# Side-chain changes in a minibinder against an integron gene cassette protein

The target was an integron gene cassette protein from Actinomycetes: MTHEVLRGVAWPYPDGQFPQHLGIVVHRTVLEGEEPARLVTHWDDGDWTMADGVNDPNGNAALVCVEHMVAMDDTLAPLATMPPGTQAWRWKSSDPWTIEPHEIEAQA

The starting design was a 93-residue minibinder: MKKIVVDSSFPFGEVFYLELRKRLEELNLPNNTEIEIPFEGLFPGLKKLTIYSYEDENGEEAFKFYLEGKKKDPDEAEDILDYIVKKVKEALQ

In silico complex, binder last:
């Protein structure tokens, strides 16, 4: 079955659920199951990224449908209610998510 | 909670430093505190972490982390965090 990814879907989402086919950017280590998702960012522009949070943050990433990631890791599903400009992070995949504003600054 | 500033020679991703901040917040480091933690060969590739706890020019409290070395093995990250916290506690005595 082939389907397109959606972009620009307004938040908040109906029923507090990720829209079917919502396109998200997922780093390779998470997408390939080598590492759990440890960092999920809902950017101010409405985009989502998912990363392992420990390996090189500038590594390879892919655009995928969010339901693929929720099928791999159902702890991602509740994050649909996380507003733009925030991030969810955890140290272990068994830890609850910590949600806070996205505020890490890179040193120039 | 303090904001985080990370040096560009960082061998770990963001969550390592978010977790480090969480553990360090429990220790209540004073402003204008600098702690140097040499790893002394315990973690191959990792040389030294310098922690600055300060108030920036806008009055916002911050940690600045400068990590020297190259470390890409996430399996050691928990042990490294435990070691850092231990050494910070010792430095605050």
């Amino acid at each position: 079955m082939t389907h397109e990814v959606l972009r620009g879907v307004a938040w908040p989402y109906p029923d507090g659920q990720f829209p079917q086919h919502l396109g998200i950017v997922v780093h390779r280590t998470v997408l390939e199951g080598e590492e759990p998702a440890r960092l999920v960012t809902h950017w101010d522009d409405g985009d989502w990224t998912m990363a392992d949070g420990v390996n090189d943050p500038n590594g390879n990433a892919a655009l995928v449908c969010v339901e693929h990631m929720v099928a791999m890791d159902d702890t991602l599903a509740p994050l649909a209610t996380m507003p733009p400009g925030t991030q969810a992070w955890r140290w272990k995949s068994s830890d609850p998510w910590t949600i806070e504003p996205h505020e890490i600054e890179a040193q120039a | 909670m303090k904001k985080i500033v990370v040096d560009s020679s960082f061998p770990f991703g963001e969550v390592f430093y978010l977790e480090l901040r969480k553990r360090l917040e429990e220790l209540n480091l004073p402003n204008n505190t600098e702690i140097e933690i040499p790893f002394e060969g315990l973690f191959p590739g990792l040389k030294k972490l310098t922690i600055y706890s300060y108030e920036d020019e806008n009055g916002e409290e911050a940690f600045k982390f400068y990590l020297e070395g190259k470390k890409k093995d996430p399996d050691e990250a928990e042990d490294i965090l435990d070691y850092i916290v231990k050494k910070v506690k010792e430095a605050l005595q």

None of these binders was made or tested, so every structure and binding effect described here is a computed prediction.

At the start, the binder's first strand formed backbone hydrogen bonds with target Glu105 and Gln107. Its first helix lay across target Leu39, Trp89, Trp91 and Ile104, and its second helix also reached target Trp91. Nearby ran a target loop, Gly53 to Pro57.

Each step changed the working design, meaning the best binder so far. Residues belong to the binder unless identified as the target's.

## The first strand and the start of the first helix

Step 1 changed Ile4 to Asn and Gly13 to Asn. Both old residues made backbone hydrogen bonds, Ile4 from the first strand to target Glu105, and Gly13 from a loop to target Val54. With these changes, predicted affinity held about level, and the working design stayed as it was. Asn4 had no lasting contact, Asn13 rested against target Gly53 and Val54, and Pro74 left target Val54. Gains and losses may have cancelled.

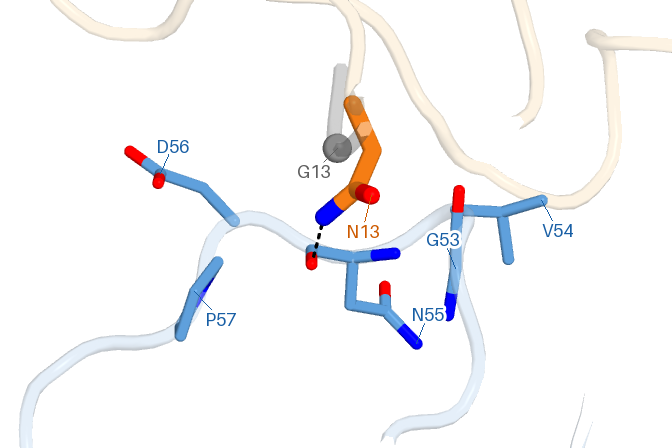
Gly13 to Asn beside target Gly53 to Pro57, with the old side chain in gray, the new one in orange and target residues in blue. Each close-up shows one of several predicted models, with close polar atoms joined by dashes; the discussion ignores those that don't recur across predictions.

Step 2 changed Val15 to Pro and Lys48 to Arg. Val15, in the first helix, sat among target Arg38, Leu39, Gly53, Trp89 and Trp91, with a backbone hydrogen bond to that glycine. Lys48, in the third strand, had no regular target contact. The predicted verdict on this variant was a severely impaired binder. No reliable pose emerged. Proline lacks a backbone amide hydrogen, so it may have broken the bond to target Gly53.

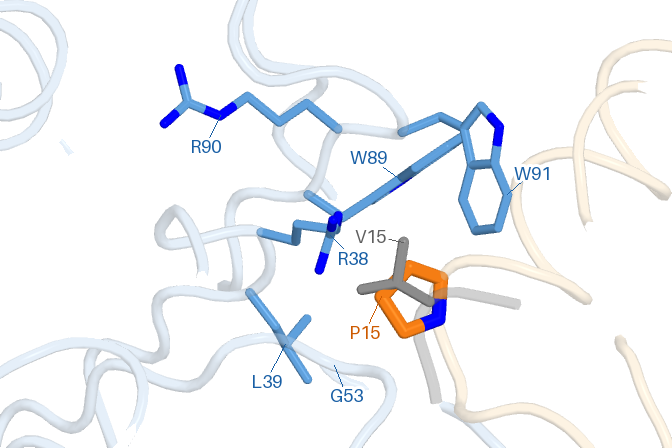
Val15 to Pro among target Arg38, Leu39, Gly53, Trp89 and Trp91.

Step 3 changed Val15 to Glu in that same pocket, and Arg23 to Trp farther along the helix, where the arginine grazed target Trp91. The binder bearing both was predicted to underperform the working design by a wide margin. It could not be placed with confidence. Burying a carboxylate in a largely nonpolar pocket was a plausible cost, although Trp23 may have contributed.

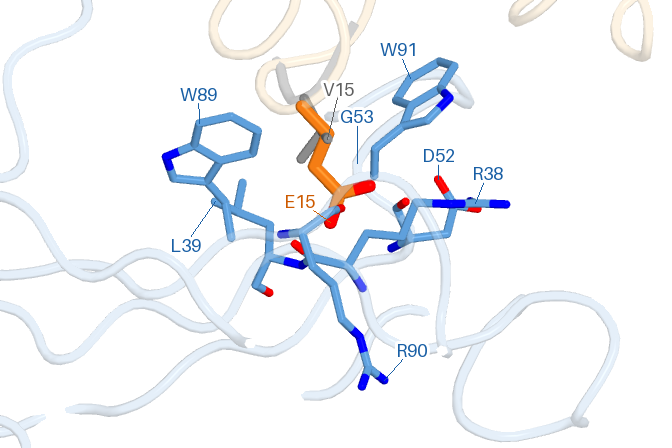
Val15 to Glu, laid onto the earlier design's pose, near target Arg38, Leu39, Gly53, Trp89 and Trp91.

Step 4 changed Ile4 to Val and Asn31 to Val. Ile4 paired with the backbone of target Glu105, while Asn31, in a loop, had no stable contact with the target. Modelled binding with this pair improved, and both changes were carried forward. Val4 kept the backbone bond and lay against target Ile104, whereas Val31 remained unengaged. Valine suits a strand and may have fitted better here, but the two effects were not separated.

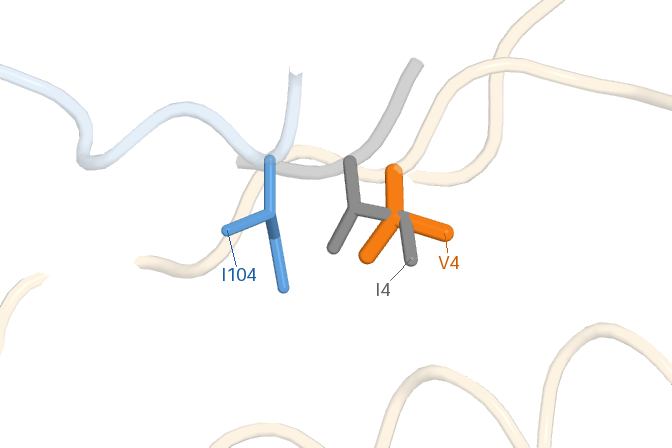
Ile4 to Val beside target Ile104.

## The loops and the second helix

Step 5 changed two loop residues, Phe10 to Tyr and Lys71 to Tyr. Phe10 brushed target Asp56, and Lys71 rested against it. The altered binder was predicted to bind more readily and became the working design. Tyr10 made no persistent contact, but Tyr71 hydrogen-bonded to the backbone of target Val54, while Gly13 lost its bond to that residue. Glu78 also settled against target Trp91. Tyr71 may have helped secure the target loop, though it was not tried alone.

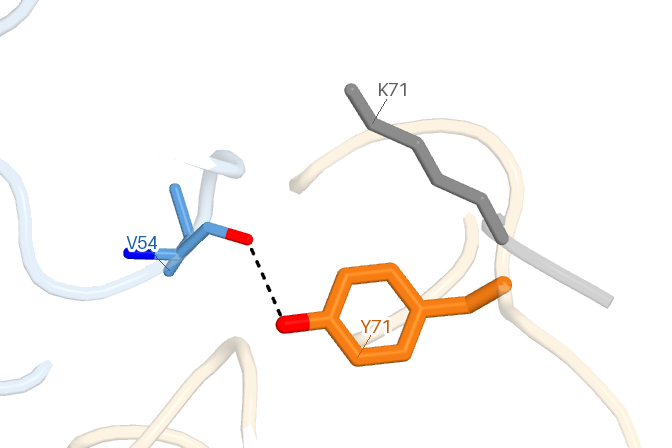
Lys71 to Tyr beside target Val54, with the old binder laid onto the new pose.

Step 6 changed the unengaged Tyr10 back to Phe, and Glu78 to Ala. Glu78, in the second helix, had both leaned on and hydrogen-bonded to target Trp91. As a result of these changes, predicted affinity increased, and both were kept. Phe10 only skimmed target Val54 and Asp56, Ala78 hardly reached target Trp91, and Ala77 lost its contact with that tryptophan. The contacts did not explain the gain. Perhaps stripping water from the glutamate had cost more than its hydrogen bond repaid.

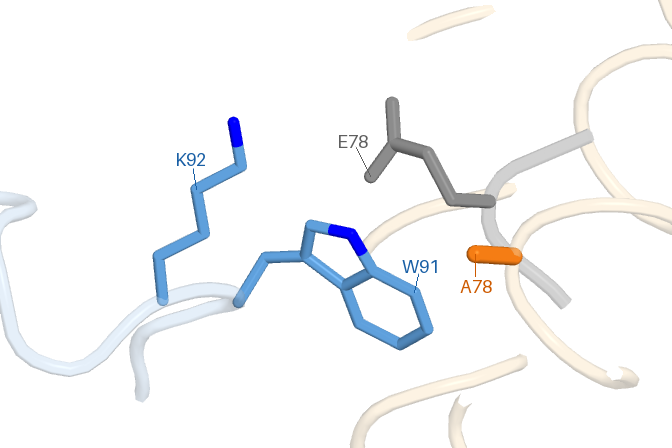
Glu78 to Ala near target Trp91 and Lys92.

## The strand pairing

Step 7 changed Val4 to Ile and Tyr71 to Lys. Val4 paired with target Glu105, and Tyr71 held target Val54 through packing and a hydrogen bond. The computed verdict was a greatly impaired binder. Ile4 kept the pairing and contacted target Ile104, and Ser8 gained a backbone bond to target Gln107. However, Lys71 scarcely reached the target loop, Phe12 left target Asp56, and Pro74 left target Val54. A looser hold on that loop was a likely contributor.

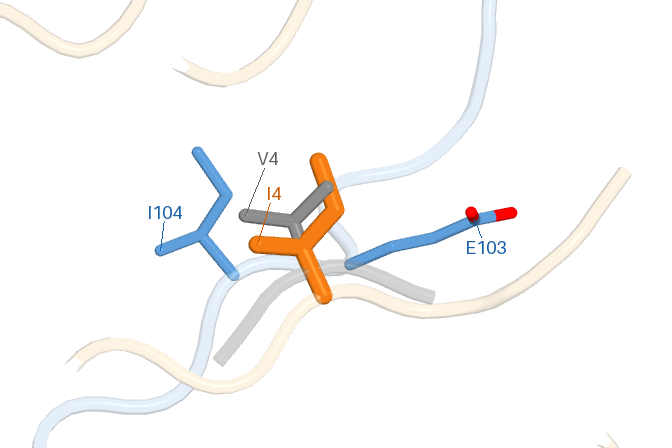
Val4 to Ile beside target Glu103 and Ile104.

Step 8 again changed Val4 to Ile opposite target Glu105, now with Asp7 to Val in the same strand. Asp7 had lightly touched target Gln107 and Ala108. In the prediction, this binder fell far short of the working design. Ile4 and Ser8 behaved as in step 7, and Val7 lay against target Gln107. Phe12 lost target Asp56 and Pro57, and Tyr71 lost its bond to target Val54. Both Ile4 variants thus gained strand contacts while losing loop contacts, possibly a poor trade, although neither isolated the isoleucine.

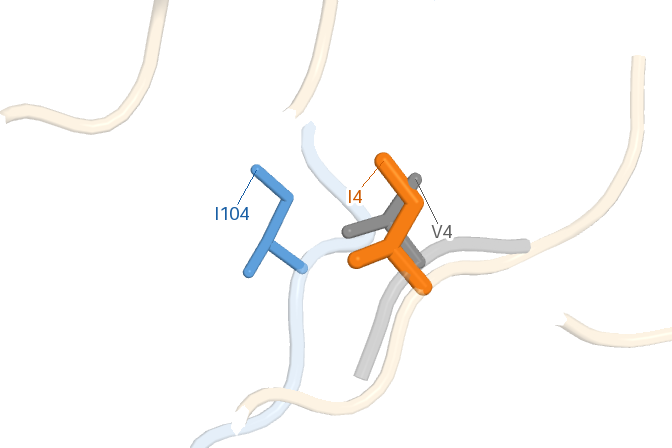
Val4 to Ile next to target Ile104.

## The first helix and its surroundings

Step 9 changed Leu18 to Val and Lys64 to Thr. Leu18, in the first helix, bridged target Trp89 and Ile104, and Lys64, in the fourth strand, hydrogen-bonded to target Gln107. Predicted binding with these changes worsened sharply. There was no dependable pose to inspect. Both replacements were shorter and may have failed to reach their partners, and valine also favors a helix less than leucine does.

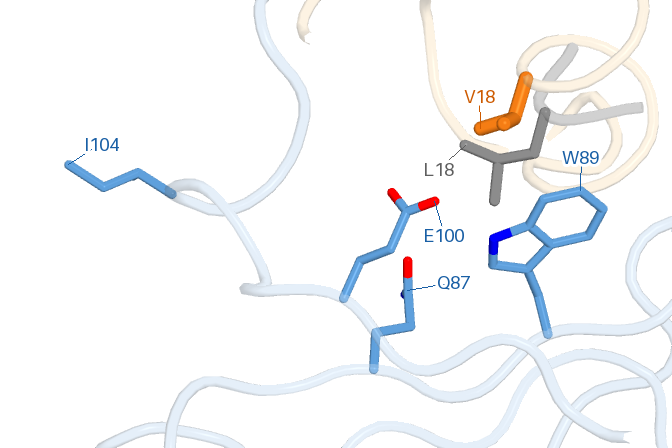
Leu18 to Val near target Gln87, Trp89, Glu100 and Ile104.

Step 10 changed Val15 to Ala in the pocket by target Gly53, and Leu81 to Phe in the second helix, where the leucine met target Trp91. The binder was now expected to bind far less readily. Ala15 kept its backbone bond but no longer reached target Leu39 or Trp89. Phe81 stayed on target Trp91, joined by Ala77, while Val6 and Lys64 lost their bonds to target Gln107. An underfilled pocket was a likely part of the loss.

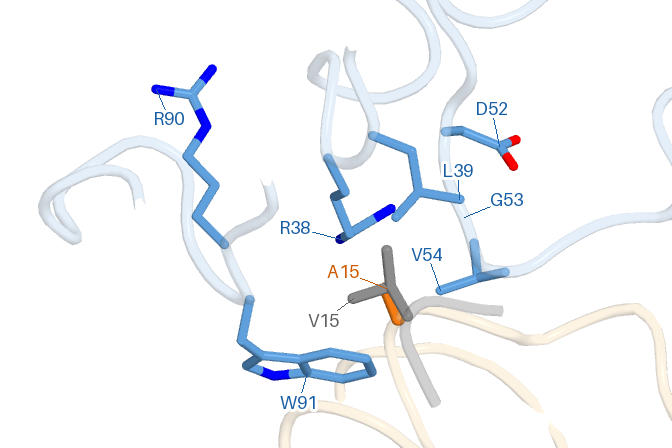
Val15 to Ala among target Arg38, Leu39, Gly53 and Trp91.

Step 11 changed Gly13 to Leu and Leu18 to Lys. Gly13 by now only grazed target Gly53 and Val54, while Leu18 lay on target Trp89 and Ile104. As a result of the pair, computed affinity decreased steeply. The pose was too uncertain to assign contacts. Lysine probably brought a charge to a hydrophobic patch, and leucine may have restricted a loop where glycine had allowed flexibility.

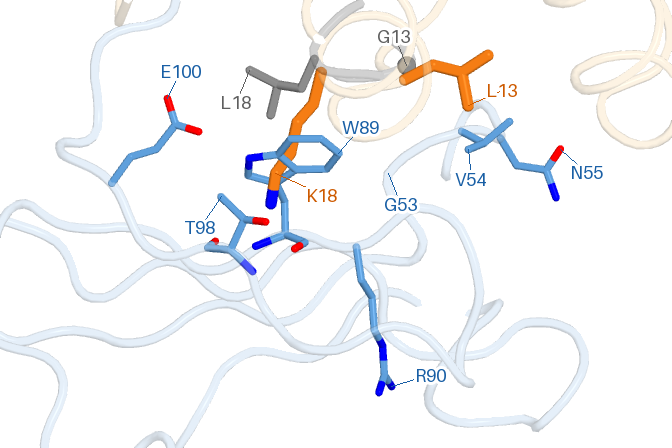
Leu18 to Lys and Gly13 to Leu, laid onto the earlier design's pose, near target Gly53, Val54, Trp89 and Glu100.

Step 12 changed Lys3 to Met and Phe12 to Ile. Lys3, in the first strand, skimmed target Glu103 and Glu105, and Phe12, in a loop, rested on target Asp56 and Pro57. The modelled verdict was an impaired binder. Met3 contacted target Ile104 and bonded to the backbone of target Glu105. Val5 gained backbone bonds to target Glu105 and Gln107, while Val4 and Val6 lost theirs to target Glu105. Ile12 met target Asn55 and Asp56. The strand pairing appeared to have slipped, and losing the ring against target Pro57 may also have mattered.

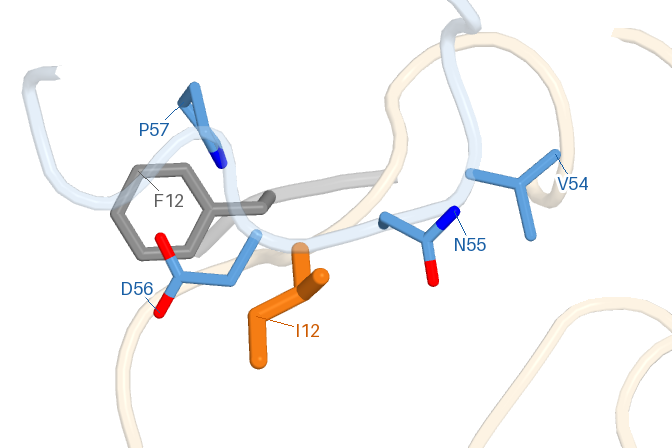
Phe12 to Ile beside target Val54, Asn55, Asp56 and Pro57.

Step 13 changed Glu19 to Ala and Arg23 to Glu in the first helix. Glu19 lay against target Trp91, which Arg23 just reached. The binder bearing them was predicted to underperform the working design badly. Ala19 contacted target Trp89 and Trp91, and Glu23 had no consistent contact. Met1 and Val6 gained packing on target Glu100 and Ile104, respectively, while Pro74 left target Asn55. These shifts did not account for so large a loss.

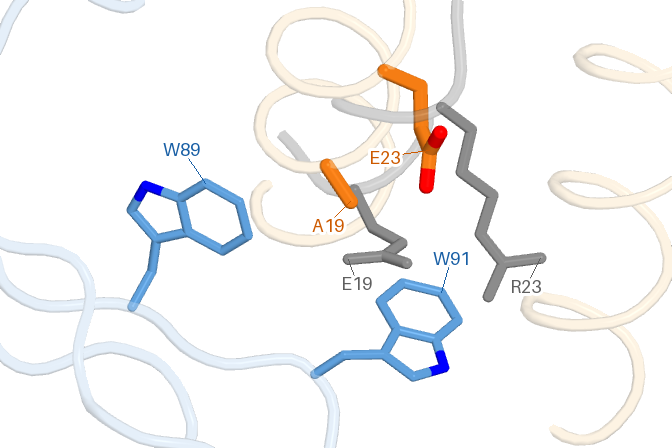
Glu19 to Ala and Arg23 to Glu near target Trp89 and Trp91.

Step 14 changed Val5 to Ile and Glu19 to Ile. Val5, in the first strand, sat against target Gln107, and Glu19 against target Trp91. Computed binding with the two isoleucines worsened. Each kept its old partner, with Ile5 adding target Glu105 and Ile19 adding target Trp89. Ala78 replaced Leu81 against target Trp91, so the branched side chain at position 19 may have disturbed how the helices shared that ring.

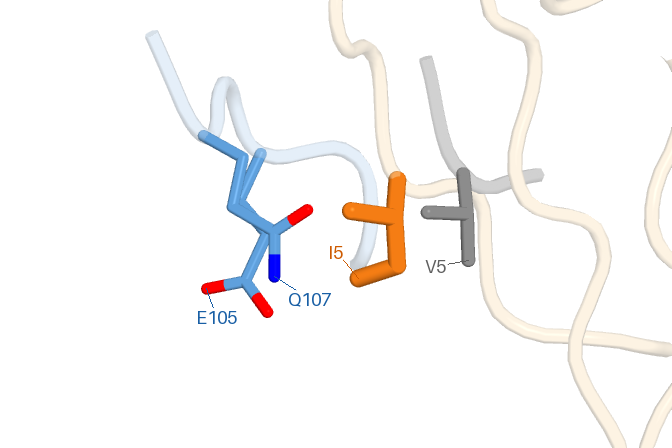
Val5 to Ile beside target Glu105 and Gln107.

Step 15 changed Leu18 to Trp and Pro74 to Lys. Leu18 spanned target Trp89 and Ile104, and Pro74, in the second helix, sat on target Val54 and Asn55. This binder was predicted to bind much less readily. The pose shifted, with Trp18 meeting target Leu39, Gln87 and Trp89, and Lys74 only brushing target Asn55. Gly13 and Phe16 gained backbone bonds to the target loop, but Val4 and Val6 lost theirs to target Glu105. The bulky indole may have levered the strand out of place.

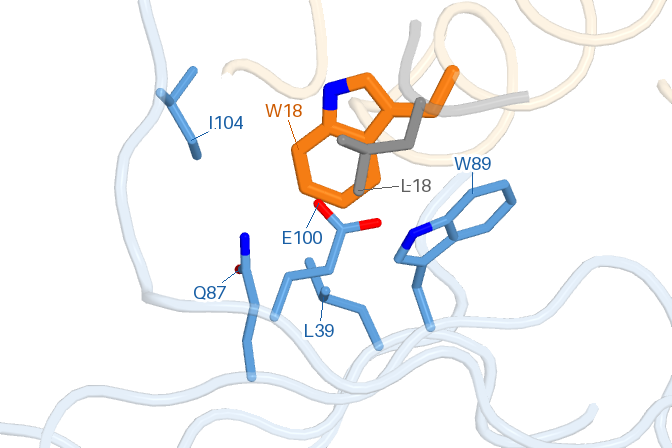
Leu18 to Trp among target Leu39, Gln87, Trp89, Glu100 and Ile104.

Step 16 changed Val15 to Ile in the pocket by target Gly53, and Glu19 to Gln where the glutamate met target Trp91. As a result, predicted affinity fell greatly. Ile15 kept its backbone bond but exchanged target Leu39 for target Val54, and Gln19 touched target Trp89 and Trp91. Phe12, Tyr71 and Pro74 each lost an interaction with the target loop. Even one extra carbon may have overfilled the pocket, though Gln19 could have shared the blame.

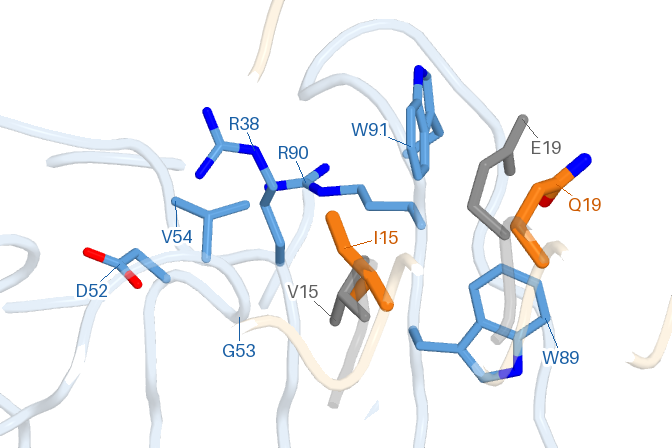
Val15 to Ile and Glu19 to Gln near target Arg38, Gly53, Val54, Trp89 and Trp91.

## The whole interface

The best design was the one from step 6: MKKVVVDSSFPFGEVFYLELRKRLEELNLPVNTEIEIPFEGLFPGLKKLTIYSYEDENGEEAFKFYLEGKYKDPDEAADILDYIVKKVKEALQ

It carried Ile4 to Val, Asn31 to Val, Lys71 to Tyr and Glu78 to Ala. Its interface was modelled with confidence, and its predicted binding was far better than that of the start.

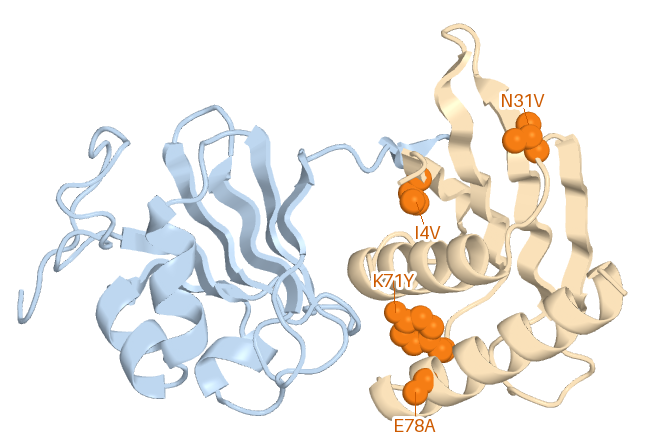
The final complex, with the target in pale blue, the binder in pale orange and side chains that differ from the start as orange spheres.

The predictions favored a first helix with closely fitted nonpolar side chains: Val15 in the pocket by target Leu39, Trp89 and Trp91, and Leu18 across target Trp89 and Ile104. Backbone bonds from Glu14 and Val15 to target Gly53 accompanied them, as did a salt bridge from Arg21 to target Glu100. Around target Trp91, the favored combination was Glu19, Leu81 and a small Ala78.

They also favored a strand paired through Val4 and Val6 along target Glu105 to Gln107, with Lys64 bonding to that glutamine. On the target loop they favored the rings of Phe12, Tyr71 and Pro74, beside a salt bridge from Lys70 to target Asp56.

Because changes came in pairs, lessons about single positions remained inferences. Within that limit, the predictions argued against proline, charge or a different size at position 15, against shorter, charged or much bulkier residues at 18, and against gaining strand contacts at the expense of the hold on the target loop.